Reshaping a nanobody interface against a YlxR domain

A surface crowded with lysine, glutamate and glutamine poses a chemical problem: its polar groups are already well served by water, and a binder that covers them must pay for the water it displaces. The target here, a YlxR domain-containing protein from Bacillota, presented such a surface, with a few nonpolar residues among the polar ones.

Target sequence: MKVRKMPLRKCIGCMESKPKKELIRIVRSKDGEMKLDVTGKSAGRGAYICNDMDCFKKMHKKKGLNKAFQQEVDEAIYKQLQEELIKNGE

Starting nanobody: QVKLEESGGGLVQAGRSLRLSCAASEHLDSFYSIGWFRQAPGKERESVAVIYWYGGSISYADSVKGRFTISRDNAKKTLYLQMNSLKPEDTAVYYCAAVPRGGYFKASWGQGTQVTVSS

Predicted starting complex, target first:
């Protein structure tokens, strides 16, 4: 029986490829709304980030969500996602 | 749709205080977060102070810690920002913003109120 290989994704903060299970999915709905997708099953376009505040700060400084989703992303949404990441690490 | 209306801005001398108010159309505990943001001319909008309902935490920008205090009156559906020891660099349009509870995060914004701090 072969061991399944874990898919790799790129962290939009540090830009390193890592197993998907080690990353947090940020999902964008068709209407341009966002959340952390803890289950990985939420519908929508996904971007991935390390569960690491330094990666979030790097991504935020370079407007990584704006680039990943090709839309303007409100500062309030960045702050809310940051807070959700902090809570996920607790 | 959440409606937010700021008031209390104005022209004030450095070292003085102002109190901003934000009237919300919903109870404040219906939000994941509600807070104050500001935008100075030629600068990007930045967070000033935010209350997060889960866990009850409050976040302040480093530039305002010890001078600004965010508070709420849930019965009046009103968020406040007490701004003490104002400096000219606090000059900006101040916005109230809320992220309603629901599936995906979506921000609602007020119209903004101008705060001008003269030396």
């Amino acid at each position: 029986m072969k061991v399944r290989k874990m898919p790799l994704r790129k962290c939009i903060g540090c830009m390193e490829s890592k197993p998907k299970k080690e990353l947090i999915r940020i999902v964008r709905s068709k209407d341009g709304e966002m959340k952390l997708d803890v289950t990985g099953k939420s519908a929508g376009r996904g971007a991935y980030i390390c569960n690491d505040m330094d990666c979030f700060k790097k991504m935020h400084k370079k407007k990584g969500l704006n680039k990943a989703f090709q839309q303007e992303v409100d500062e309030a949404i960045y702050k809310q996602l940051q807070e959700e990441l902090i809570k996920n690490g607790e | 749709q959440v409606k937010l209306e700021e008031s209390g801005g104005g022209l004030v001398q450095a070292g003085r205080s102002l109190r901003l108010s934000c009237a919300a159309s919903e109870h404040l505990d219906s939000f994941y977060s509600i807070g104050w943001f500001r935008q100075a001319p030629g600068k990007e909008r930045e967070s000033v102070a935010v209350i997060y309902w889960y866990g009850g935490s409050i976040s302040y920008a480093d530039s305002v810690k010890g001078r600004f205090t965010i508070s709420r009156d849930n019965a009046k559906k009103t968020l406040y920002l007490q701004m003490n020891s104002l400096k000219p660099e606090d000059t900006a349009v101040y916005y109230c913003a809320a992220v309603p509870r629901g599936g995906y995060f979506k921000a609602s914004w007020g119209q903004g109120t101008q705060v001008t701090v003269s030396s």

All structures and outcomes below were computed rather than measured, and real binding may differ. Residues are numbered sequentially along each chain, without an antibody numbering scheme.

In the starting model, the nanobody's CDR1, CDR2 and framework lay along a target helix spanning E75 to K87, while CDR3 reached both that helix and the strand residues between V27 and K35. Each candidate was made from the template, meaning the best design up to that point.

1. Y52R in the binder was expected to lower affinity for the target sharply. In CDR2, Y52 had rested against the target's Q80 and E83, but with arginine no reliable complex emerged. The nearby glutamate might suggest a salt bridge, yet a flexible, charged side chain apparently could not replace the flat ring. The template stood.

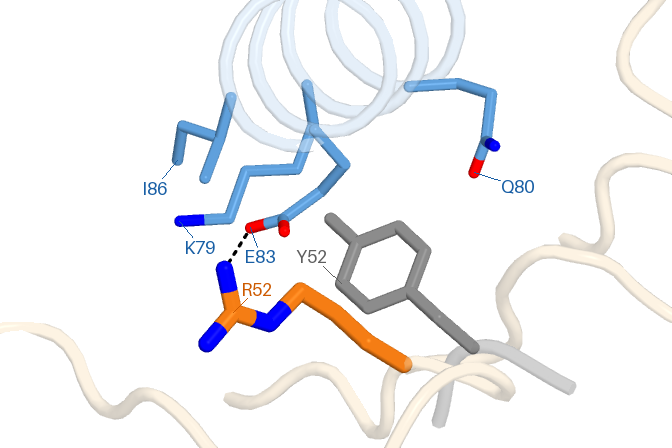
Y52R beside target K79, Q80, E83 and I86, with the old side chain gray, the new one orange and target residues blue, as in all close-ups. Here and below, any dashes link polar atoms that lie close in one sampled model; the text follows the consensus of the predictions, so the two can differ.

2. The Y52H, V99T, G103S candidate seemingly had far lower predicted affinity than the template. Y52 had met target Q80 and E83, while in CDR3 V99 had leaned on Q80 and G103 had grazed K35. The candidate could not be placed with confidence. Greater polarity around Q80 may have hurt, but no single edit could be blamed, and all were dropped.

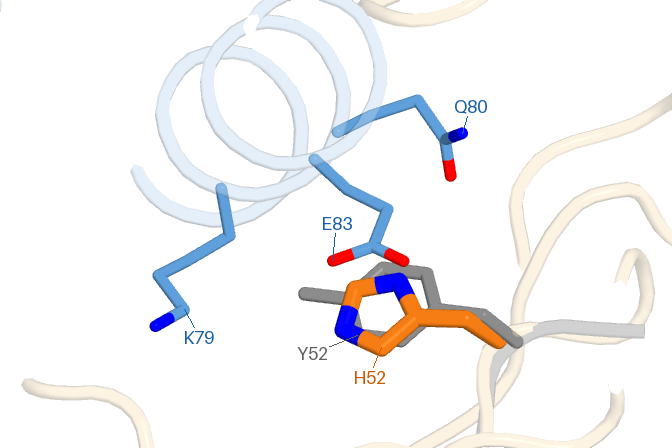
Y52H, laid onto the earlier design's pose, near target K79, Q80 and E83.

3. With Y104W, predicted binding moved upward. This CDR3 tyrosine had covered target V27, S29, E33, M34 and K35 and hydrogen-bonded to the backbone of A43. Tryptophan kept the strand contacts and added R28, although the A43 bond was lost, as was one between binder S59 and target K79. The broader ring probably repaid those losses by covering more of the strands. This candidate became the template.

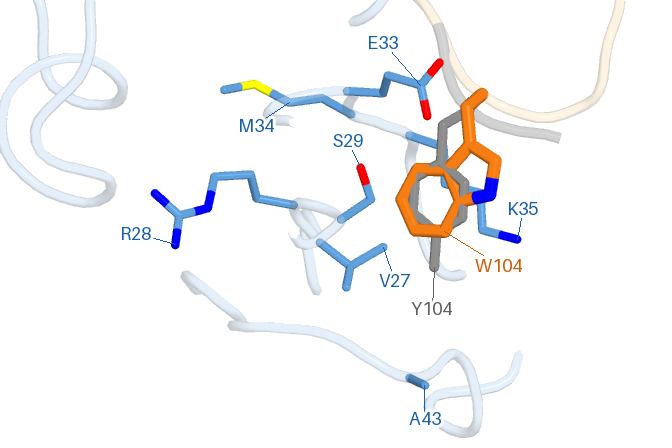
Y104W among target V27, R28, S29, E33, M34, K35 and A43.

4. For the S59M candidate, the computed strength of binding shrank greatly. S59 in CDR2 had only brushed target K79 in this template, yet methionine left the binding geometry uncertain. A long side chain may not have fitted there, though so slight a contact hardly explained the loss. Serine stayed.

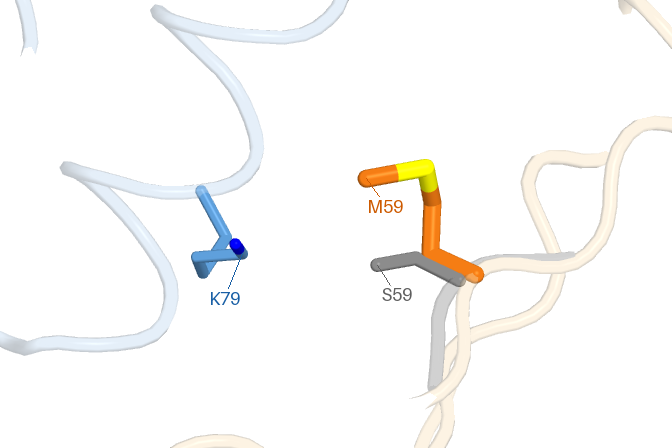
S59M beside target K79.

5. Grafting A107N onto the template severely loosened its modelled grip on the target. The CDR3 alanine had sat against target D74 and I77, and asparagine gave no dependable arrangement. Plausibly, a polar amide was costly to bury where a methyl group had met isoleucine. The edit was discarded.

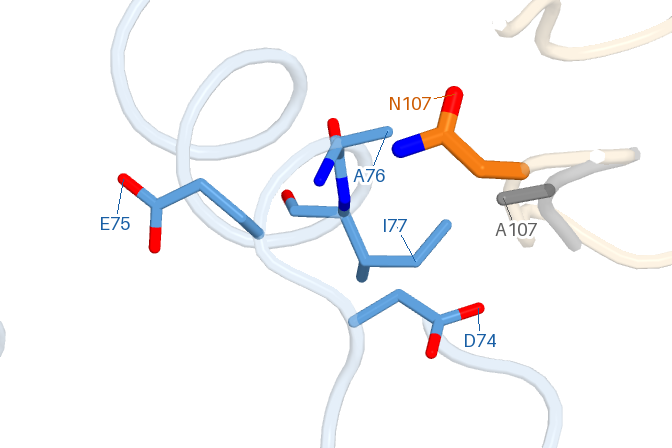
A107N, laid onto the earlier design's pose, near target D74, E75, A76 and I77.

6. Y52F was classified by prediction as affinity-enhancing. In the template, Y52 had hydrogen-bonded to the backbone of target K79 and lain against Q80 and E83. Phenylalanine gave up that bond and nestled against all three residues. Binder S59 also regained its hydrogen bond to K79, and binder V99 reached target A76. The ring thus appeared to be the useful part of tyrosine, and F52 was carried forward.

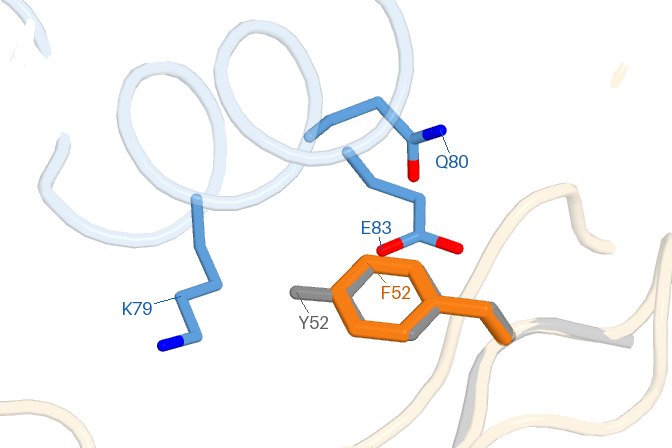
Y52F with target K79, Q80 and E83.

7. Y32R, S57R and F105L together were expected to raise affinity. In CDR1, Y32 had scarcely reached target Q80, whereas R32 lay against it and formed a salt bridge with E84. In CDR2, R57 replaced serine's hydrogen bond to E83 with packing and a salt bridge. In CDR3, L105 kept the backbone hydrogen bond to target M34 and the contacts with M34, K35, I77, Q80 and L81, but no longer touched E84. Elsewhere, binder V50 gained target K79, while V99 lost A76 and W104 lost R28. Pairing the helix's glutamates with positive charges was a plausible source of the gain, though no edit was tested alone. All three entered the template.

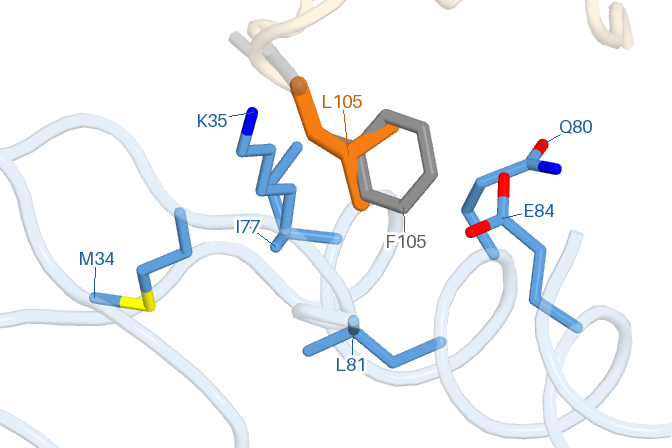
F105L among target M34, K35, I77, Q80, L81 and E84.

8. The A107P candidate's predicted affinity seemed about the same as the template's. Alanine by now touched only target I77; proline touched D74 and A76 as well, and binder K106 gained a salt bridge to target E33. Unlike asparagine, this compact nonpolar residue was tolerated, but the extra contacts brought no clear benefit. The template kept alanine.

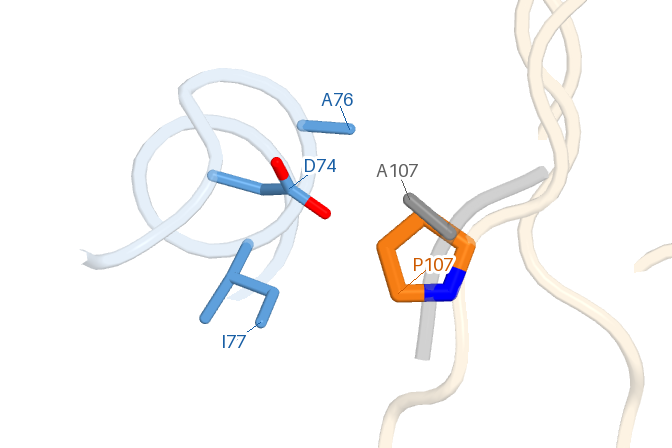
A107P beside target D74, A76 and I77.

9. For R57L, the direction of predicted binding was downward. Leucine still lay against target E83 but could not form arginine's salt bridge, and a renewed contact between binder W104 and target R28 did not compensate. Because packing survived while the charge pair vanished, the charge itself probably mattered. R57 was retained.

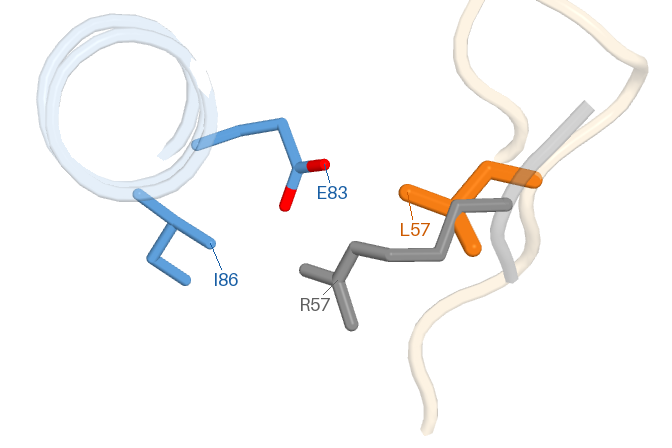
R57L near target E83 and I86.

10. With G103Y, the modelled strength of binding fell steeply. Glycine had only skimmed target K35, and tyrosine made fuller contact with it, so the contacts did not explain the result. A bulky residue may have altered the CDR3 backbone just ahead of W104 and L105. The template was unchanged.

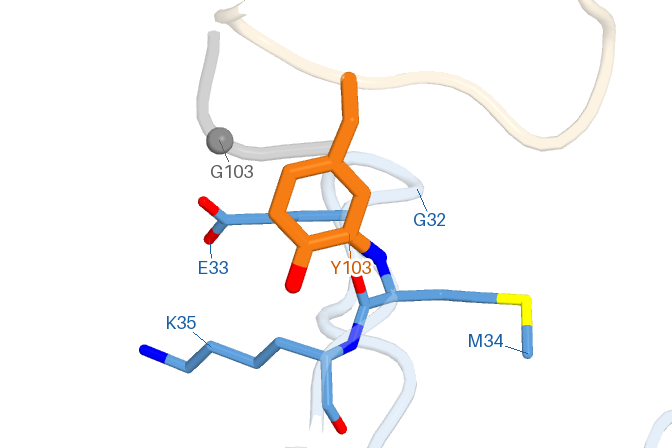
G103Y, with the old binder laid onto the new pose, near target G32, E33, M34 and K35.

11. Placing S33F on the template greatly weakened its predicted hold. The CDR1 serine had hydrogen-bonded to target Q80. Phenylalanine instead pressed against A76 and Q80, and binder F52 lost its own contact with Q80. The new ring seemed both to remove a polar partner for the glutamine and to crowd a useful neighbor. Serine was kept.

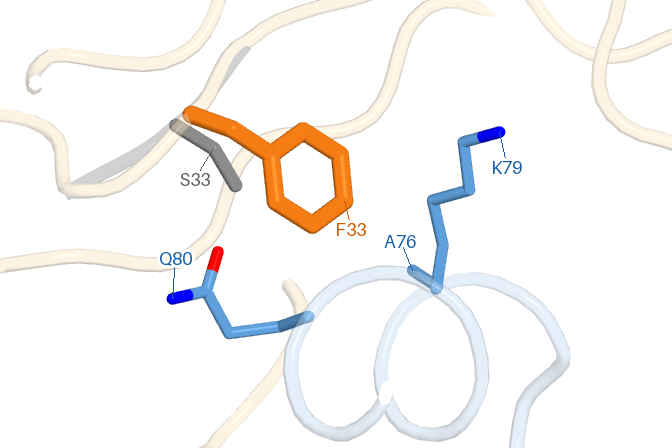
S33F with target A76, K79 and Q80.

12. L105I was classed as affinity-neutral in the prediction. Isoleucine preserved the backbone hydrogen bond to target M34 and the packing against M34, I77, Q80 and L81. It lost K35, while binder W104 picked up target R28. Either isomer apparently suited this largely hydrophobic patch between strand and helix, and leucine remained.

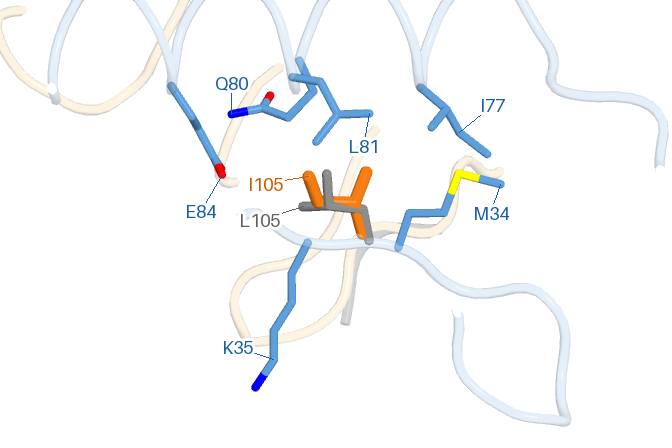
L105I among target M34, K35, I77, Q80, L81 and E84.

13. Y54R, G55S, P100N and G103P were jointly expected to raise affinity. In CDR2, Y54 had rested on target K87, while R54 found no lasting partner. Position 55, previously out of contact, now met K87 and hydrogen-bonded to E83 through its serine. In CDR3, position 100 stayed off the target, P103 grazed K35 as glycine had, and V99 regained target A76. The new hydrogen bond or a loop stiffened by P103 could have helped, but their shares were not separable. All four edits were carried forward.

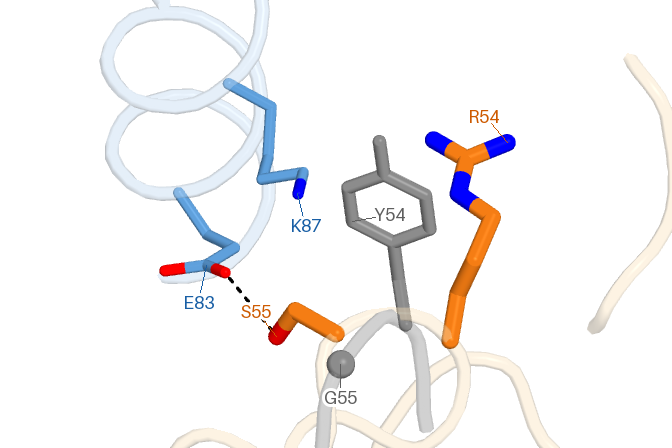
G55S and Y54R near target E83 and K87.

14. Compared with the template, the P103T candidate appeared to have much lower computed affinity. Only a glancing contact with target K35 disappeared, too little to account for the drop. Together with G103Y, this suggested a role in loop shape: glycine and proline both have unusual backbone preferences and often suit turns. Proline stayed.

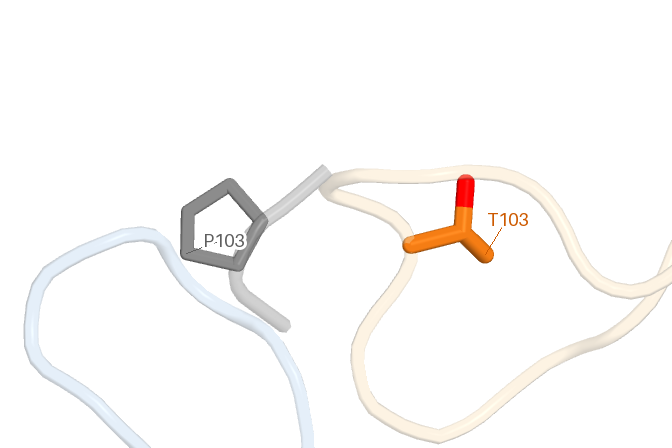
P103T, with the old binder laid onto the new pose and no target residue close enough to be drawn.

15. With R57F, V99E and K106I, predicted binding went sharply downward. In the template, R57 and CDR3's K106 had formed salt bridges with target E83 and E33 respectively, and V99 had lain against A76 and Q80. No trustworthy complex was obtained for the candidate. Removing two positive charges and adding a negative one probably suited this acid-rich site poorly, although the individual costs were unknown. None of the edits was kept.

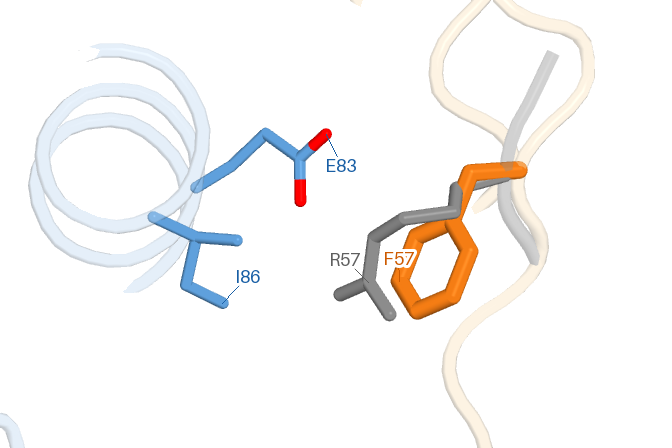
R57F, laid onto the earlier design's pose, near target E83 and I86.

16. For the W104Y candidate, the predicted strength of binding persisted roughly unchanged. Tyrosine held target S29, E33, M34 and K35 but lost V27, and binder L105 lost its packing against M34 and K35. The contacts did not explain why reversing an earlier gain cost so little; tryptophan's advantage may have depended on the surrounding sequence, which had since changed. The template retained W104.

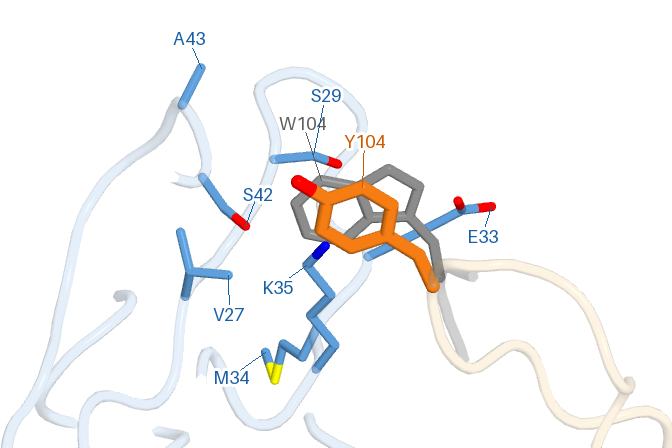
W104Y among target V27, S29, E33, M34, K35, S42 and A43.

17. Grafting N100G onto the template left its modelled grip essentially unchanged. Neither residue made lasting contact with the target, and this part of CDR3 seemingly tolerated glycine's added flexibility. The edit was not adopted.

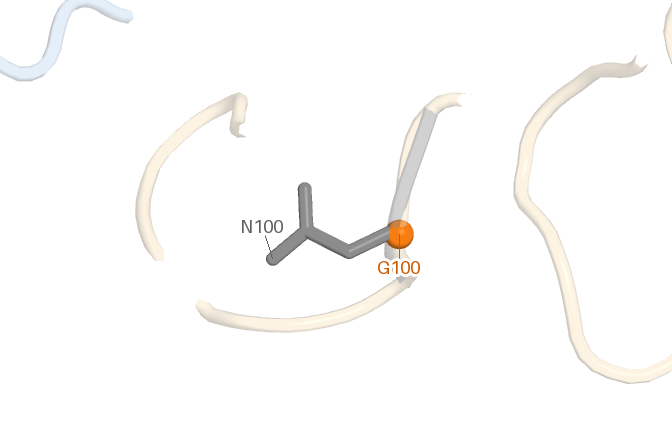
N100G, with no target residue close enough to be drawn.

The best design overall was candidate 13, which carried Y32R, Y52F, Y54R, G55S, S57R, P100N, G103P, Y104W and F105L. It was predicted to bind far better than the starting nanobody, and its interface was modelled with confidence.

Final sequence: QVKLEESGGGLVQAGRSLRLSCAASEHLDSFRSIGWFRQAPGKERESVAVIFWRSGRISYADSVKGRFTISRDNAKKTLYLQMNSLKPEDTAVYYCAAVNRGPWLKASWGQGTQVTVSS

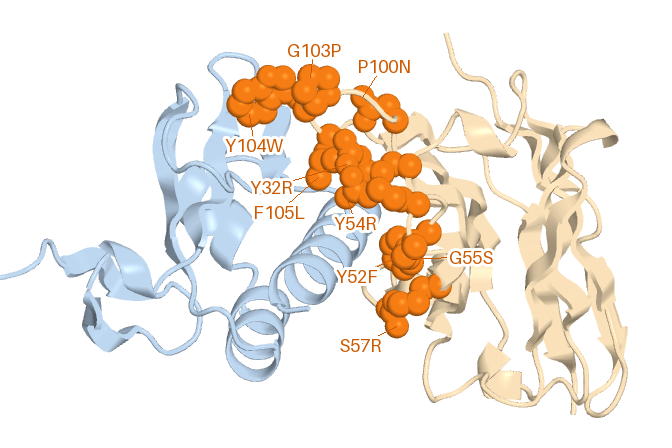
The whole final complex, with the target pale blue, the binder pale orange and side chains that differ from the start as orange spheres.

Taken together, the predictions favored nonpolar packing flanked by complementary charges. On the target's strands, they favored a large aromatic residue at binder position 104, with tryptophan matching or beating tyrosine. Beside it, leucine or isoleucine at 105 reached target I77 and L81 while its backbone bonded to M34. Along the helix, they favored phenylalanine at 52 and small hydrogen-bonding serines at 33 and 59, facing target Q80 and K79. The best design also paired binder R32, R57 and K106 with target E84, E83 and E33, with the evidence clearest for R57, and added a hydrogen bond from S55 to E83. Binder V99 and the unedited framework residues F37, E44, S47 and W109 completed the interface.

The predictions further favored alanine or proline at 107 and proline or glycine at 103. They disfavored arginine at 52, bulk at 33 or 59, asparagine at 107, tyrosine or threonine at 103, and loss of the positive charge at 57. Added contact alone was a poor guide to predicted affinity: a side chain also appeared to need the right charge, room among its neighbors and a backbone preference suited to its loop.